# Side-chain changes in a minibinder against peptidoglycan-associated lipoprotein

The target was peptidoglycan-associated lipoprotein from Pseudomonadota.

Target sequence: MRTIKALAAMAMMLVIAACSSNQQEQAAGASTTVTPGSVADFRQNVGDRVFFDTDMSNIREDGRQTLTRQAEWLKKYTNYQITIAGHCDERGTREYNLALGERRANAAKQYLVAQGIPAQRIQTISYGKERPDPVGSDEAAWARNRRAVTELQ

Starting binder: MTANQIRHKFLKLIIELIEEGDSEEYVEMYEELRDIKDPKKLKKVFKKFFKKSKKLKKLFKKQAKKDGIKASEYIN

Every structure and outcome here is a computed prediction, not a laboratory measurement.

## Val27Gln

With Val27Gln, predicted binding went down. On the binder's second helix, glutamine kept valine's contacts with target Arg94, Glu95 and Leu98, but binder Glu24 lost its salt bridge to Arg94. A longer, polar side chain may have fitted poorly here.

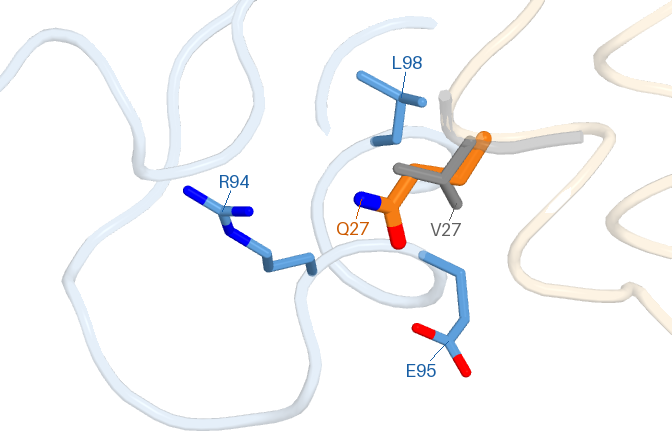
Val27Gln beside target Arg94, Glu95 and Leu98, with the old side chain gray, the new one orange and target residues blue. The close-ups each come from a single predicted structure, whose polar contacts are dashed; only those that persist from model to model count as bonds in the text.

## Leu11Gln + Ile18Phe + Glu19Gln

This candidate was predicted to associate far less readily than the parent sequence. Along the first helix, Phe18 added target Leu98 to its Glu95 contact, but Gln11 only grazed target Ile125, where leucine had packed. Gln19 lost both the contact with target Ala99 and the salt bridge to Arg103, and binder Ile15 left Leu98.

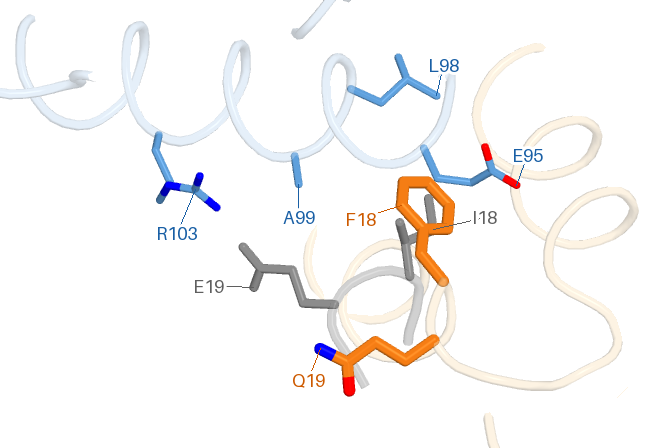
Ile18Phe and Glu19Gln with target Glu95, Leu98, Ala99 and Arg103.

## His8Phe

Carrying His8Phe, the binder was expected to attach more firmly. This first-helix position still lay against target Gln123, though histidine's hydrogen bond to the target's Thr124 backbone was gone. A nonpolar ring, cheaper to strip of water, may have suited this strand better. The candidate became the parent sequence.

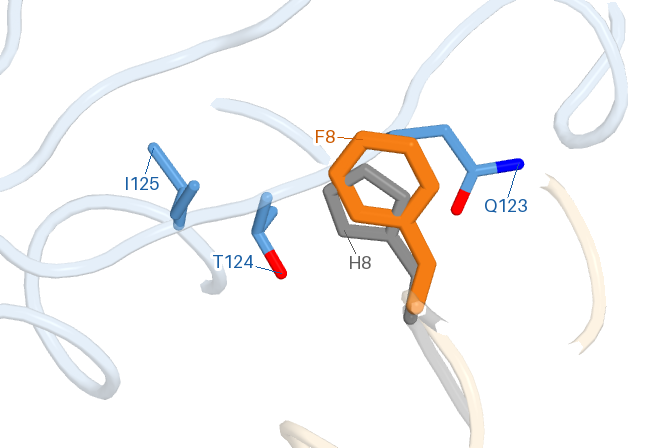
His8Phe with target Gln123, Thr124 and Ile125.

## Phe8Tyr + Leu11Phe + Glu19Gln

In the model, these changes strongly disfavored complex formation. Tyr8 and Phe11 kept their predecessors' contacts with target Gln123 and Ile125, respectively. Neutral Gln19 stayed against target Ala99 but lost the Arg103 salt bridge, a plausible cost, though either ring change could have contributed.

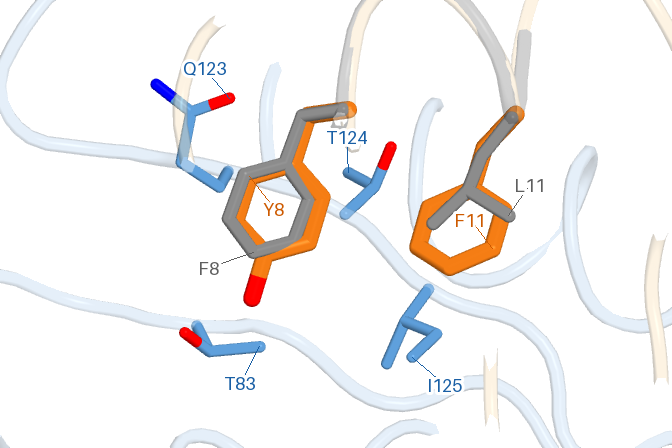
Phe8Tyr and Leu11Phe with target Thr83, Gln123, Thr124 and Ile125.

## Leu11Pro + Glu19Thr + Arg34Leu

Predicted binding fell sharply with this combination. Pro11 and Thr19 both lost hold of the target, and proline may have distorted the first helix. On the second helix, Leu34 kept arginine's packing against target Ile125 and Tyr127 but could not hydrogen-bond to the Ser126 backbone.

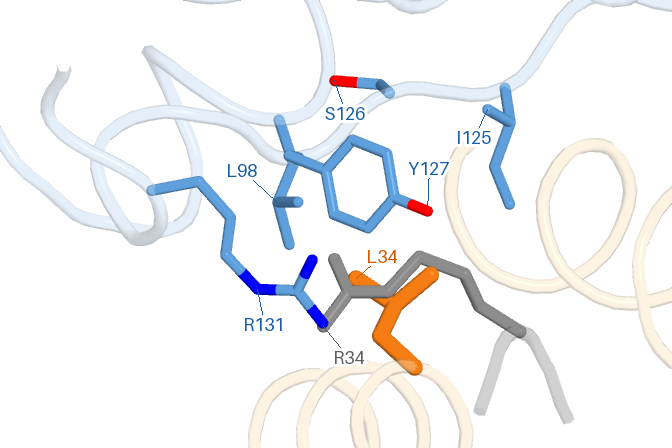
Arg34Leu with target Ile125, Ser126 and Tyr127.

## Phe8Ile + Val27Pro + Glu31Met

This variant was modelled as associating much less readily than the parent sequence. Ile8 still met target Gln123, while Pro27 kept Glu95 but lost Arg94 and Leu98. On the second helix, Met31 replaced glutamate's salt bridge to target Arg94 with packing against Arg94 and Glu130. Binder Glu28 and Arg34 gained salt bridges to those residues, respectively, so any benefit was perhaps outweighed by proline straining the helix.

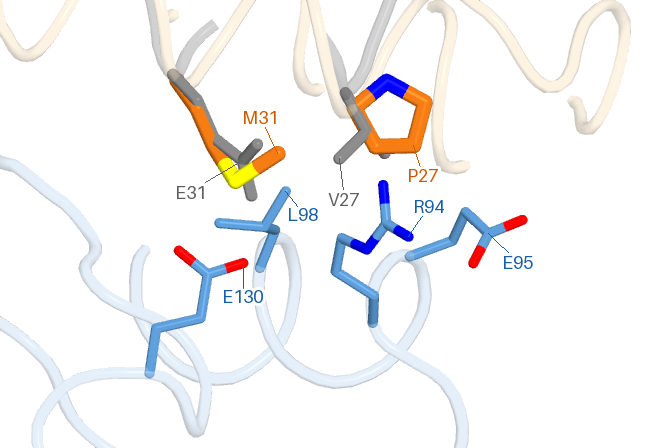
Val27Pro and Glu31Met with target Arg94, Glu95, Leu98 and Glu130.

## Phe8Leu + Arg34Leu + Asp35Ala

With these changes, the binder was expected to attach far less firmly. Leu8 reached target Ile125 as well as Gln123, and Ala35 gave up only marginal contacts. Leu34 again lacked the hydrogen bond to the target's Ser126 backbone, a suspect that this combination could not isolate.

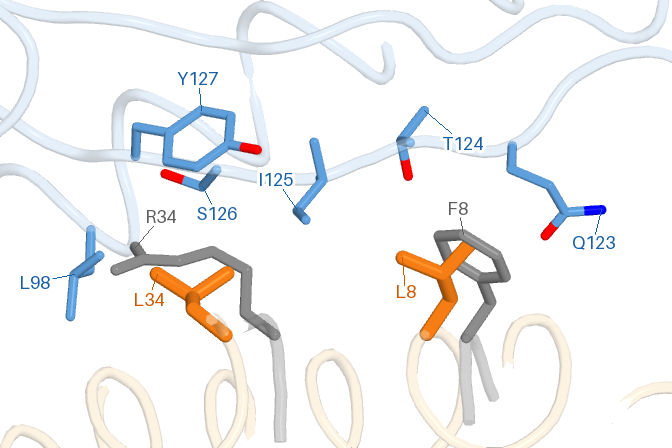
Arg34Leu and Phe8Leu with target Gln123, Ile125, Ser126 and Tyr127.

## Glu24Asp + Glu31Asp + Arg34Tyr

Together, these changes were predicted to weigh heavily against complex formation. Asp24 put negative charge near target Glu95, and the shorter Asp31 lost the salt bridge to target Arg94. Tyr34 retained target Tyr127 but neither the Ile125 packing nor the Ser126 hydrogen bond.

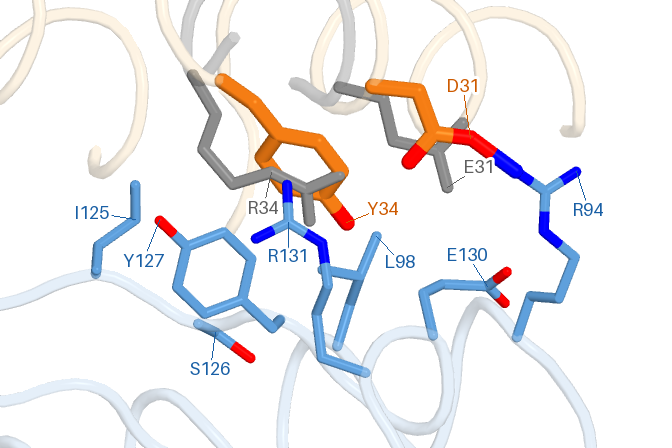
Arg34Tyr and Glu31Asp with target Arg94, Ile125, Ser126 and Tyr127.

## Phe8Tyr + Ser23Asn + Asp35Gly

Here predicted binding declined. Tyr8 gained a hydrogen bond to target Thr83 and packing against Thr124 and Ile125. In the loop between the first two helices, however, Asn23 lost serine's hydrogen bond to target Glu95. Gly35 made no lasting contact and may have loosened the second helix.

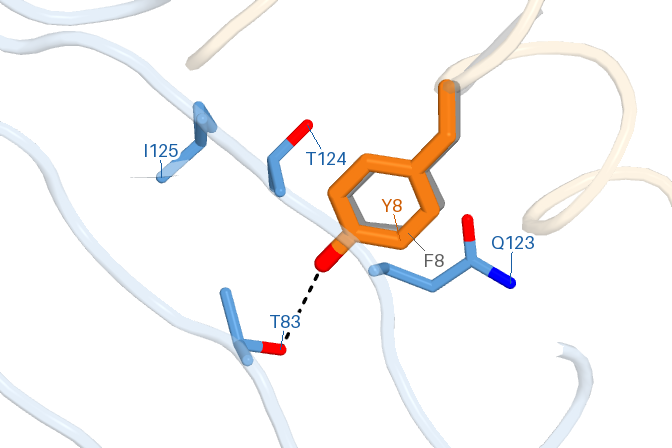
Phe8Tyr with target Thr83, Gln123, Thr124 and Ile125.

## Leu11Phe

The Leu11Phe candidate was computed to associate far less readily than the parent sequence. Phenylalanine lay against target Ile125 just as leucine had, and binder Tyr30 even gained a hydrogen bond to target Glu102. The contacts did not explain the drop; possibly the site needed leucine's particular shape.

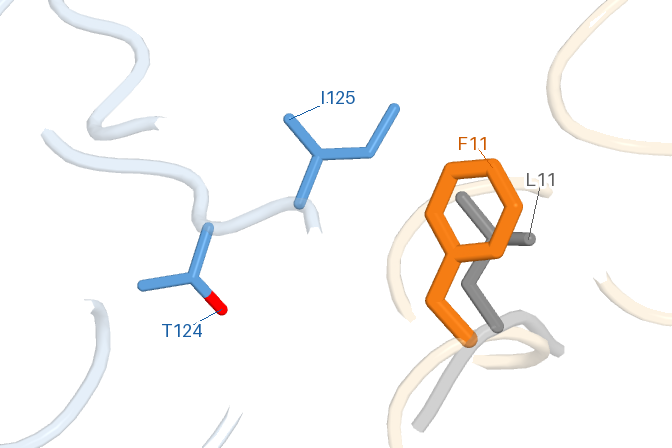
Leu11Phe with target Thr124 and Ile125.

## Lys12Ile

Carrying Lys12Ile, the binder was predicted to attach much less firmly, and the model could not place it reliably. Lys12, on the first helix, had formed a salt bridge with target Glu102 and a hydrogen bond with Asn106 in the starting design, but only brushed them in the parent sequence. Those contacts hardly explained so large an effect.

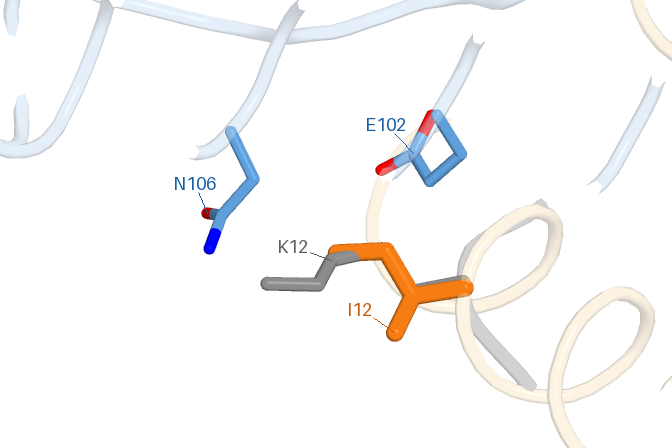
Lys12Ile, with the variant laid onto the earlier design's pose, beside target Glu102 and Asn106.

## Lys12His + Glu19Leu + Glu24His

This set strongly disfavored the modelled complex. His12 made new hydrogen bonds to target Thr124, and His24 remained peripheral. Leu19 kept target Ala99 but lost the Arg103 salt bridge, while binder Ile18 slipped off target Glu95. The new hydrogen bonds apparently did not compensate.

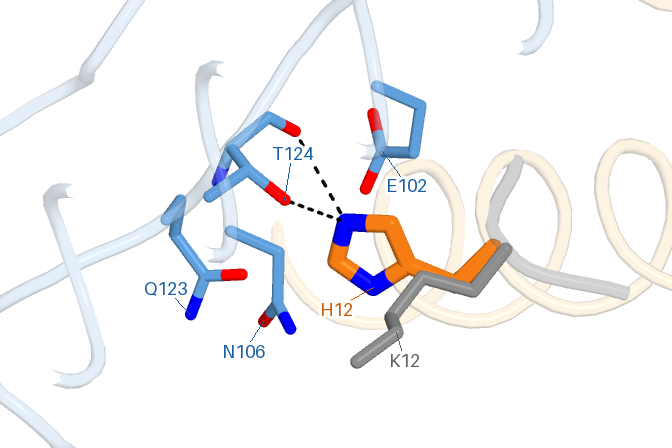
Lys12His with target Glu102, Asn106, Gln123 and Thr124.

## Glu19Asp

With Glu19Asp alone, predicted binding dropped. Aspartate preserved the salt bridge to target Arg103 but no longer packed against Ala99. Glutamate's extra methylene probably mattered along with its charge, letting one side chain do both jobs.

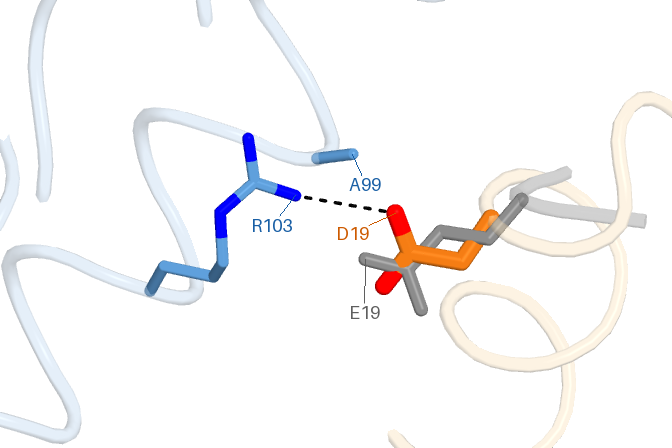
Glu19Asp with target Ala99 and Arg103.

## Val27Ala + Glu31Ile + Val45Thr

This candidate was predicted to associate more readily and became the parent sequence. Ala27 kept only target Glu95, while Ile31 packed against Arg94, Leu98 and Glu130, covering ground that valine had vacated. Losing Glu31 removed a salt bridge to Arg94 but also a like charge beside Glu130. Binder Glu28 now paired with Arg94, and Arg34 with Glu130. Thr45, on the third helix, stayed clear of the target. Better packing and charge matching plausibly helped, though no change was tested alone.

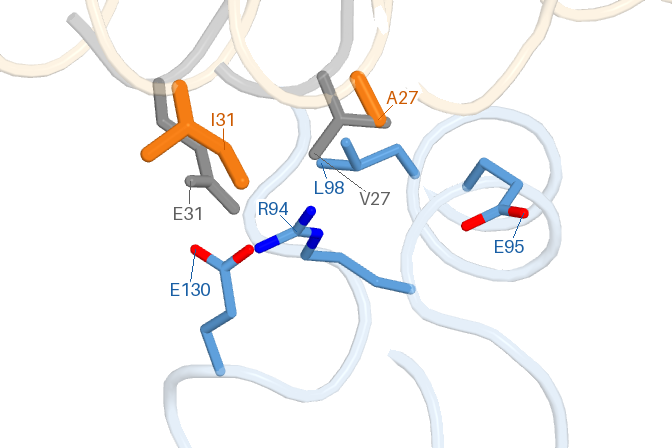
Val27Ala and Glu31Ile with target Arg94, Glu95, Leu98 and Glu130.

## Lys12Arg + Arg34Lys + Asp35Glu

With this trio, the binder was expected to hold far less firmly. Arg12 gained hydrogen bonds to target Gln123 and Thr124 but stayed near the like-charged Lys109, and Glu35 gained a salt bridge to target Arg131. Lys34 kept the packing yet lost both the Ser126 hydrogen bond and the Glu130 salt bridge, suggesting that positive charge alone could not replace arginine's guanidinium group.

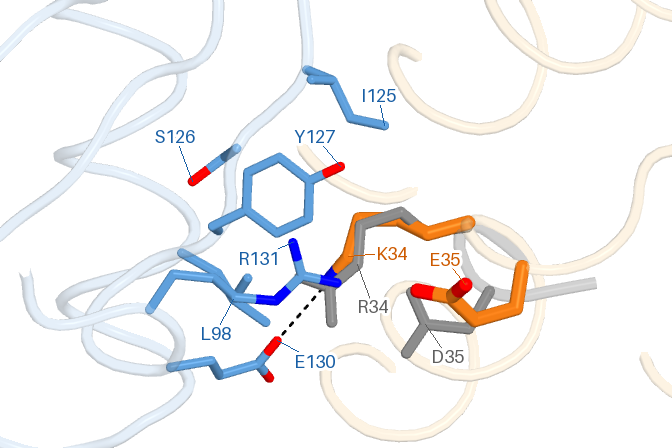
Arg34Lys and Asp35Glu with target Ser126, Tyr127, Glu130 and Arg131.

## Phe10Val + Asp22Pro + Phe49Leu

These changes were predicted to favor complex formation and were carried forward. Positions 10 and 49, on the first and third helices, had no stable target contact before or after, and Pro22 in the loop merely grazed target Glu95. Binder Glu28 lost its salt bridge to target Arg94, and Ile31 its packing there. The contacts did not account for the gain, which may have come from a stiffer loop or altered packing within the binder.

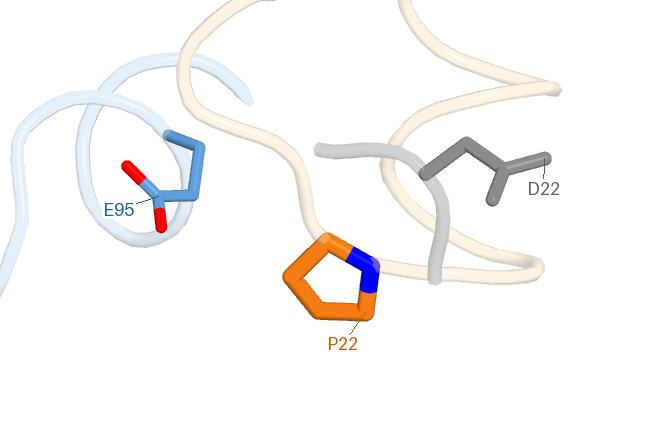
Asp22Pro beside target Glu95, with the old binder laid onto the new pose.

## Leu17Ser + Glu28Lys + Ile31Glu

Predicted binding went down with this combination. Ser17, on the first helix, stayed off the target, as leucine had. Lys28 brought positive charge against target Arg94. Glu31 regained its salt bridge to Arg94 but gave up isoleucine's packing on Leu98 and again sat near the acidic Glu130. Either charge mismatch could have contributed.

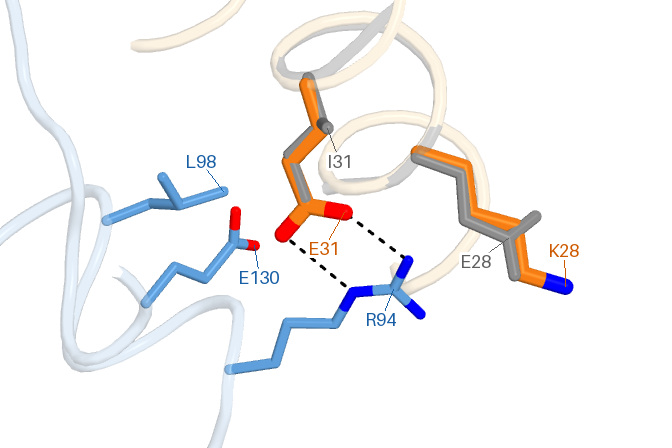
Ile31Glu and Glu28Lys with target Arg94, Leu98 and Glu130.

## The resulting design

The best design carried His8Phe + Phe10Val + Asp22Pro + Val27Ala + Glu31Ile + Val45Thr + Phe49Leu. It was predicted to bind far better than the starting binder, with a confidently modelled interface.

Final sequence: MTANQIRFKVLKLIIELIEEGPSEEYAEMYIELRDIKDPKKLKKTFKKLFKKSKKLKKLFKKQAKKDGIKASEYIN

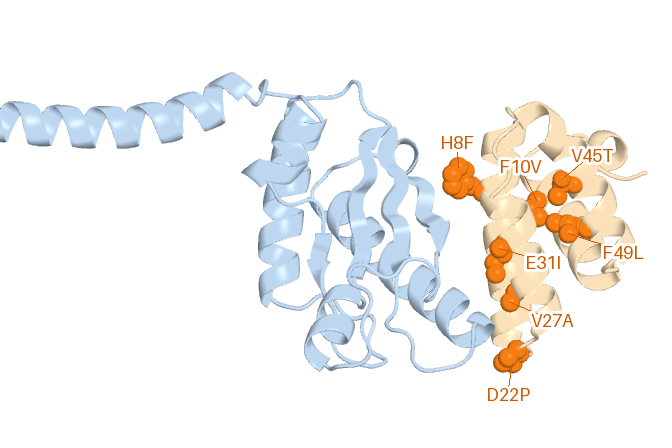
The whole final complex, with the target pale blue, the binder pale orange and side chains that differ from the start as orange spheres.

## What the target wants from a binder

Against the target's strand at Gln123 and Ile125, the predictions favored phenylalanine at binder position 8 and leucine at 11. Over the target helix bearing Glu95, Leu98 and Ala99, the best design used Ile15, Ile18, Ala27 and Tyr30, with Ile31 spanning Leu98 and Glu130. A small residue at 27 and a hydrophobic one at 31 were favored in combination; Ile15 and Tyr30 were never varied.

Around this packing, the predictions favored glutamate at binder position 19, reaching target Ala99 and Arg103, and arginine at 34, engaging the target's Ser126 backbone and Glu130, although Arg34 was only ever replaced alongside other changes. Binder Lys12 appeared worth keeping despite its weak contacts.

The predictions argued against phenylalanine at binder position 11, isoleucine at 12, aspartate at 19 and glutamine at 27. Less directly, they discouraged proline within the contacting helices and like charges beside target Arg94 or Glu130. Extra hydrogen bonds did not by themselves improve predicted binding.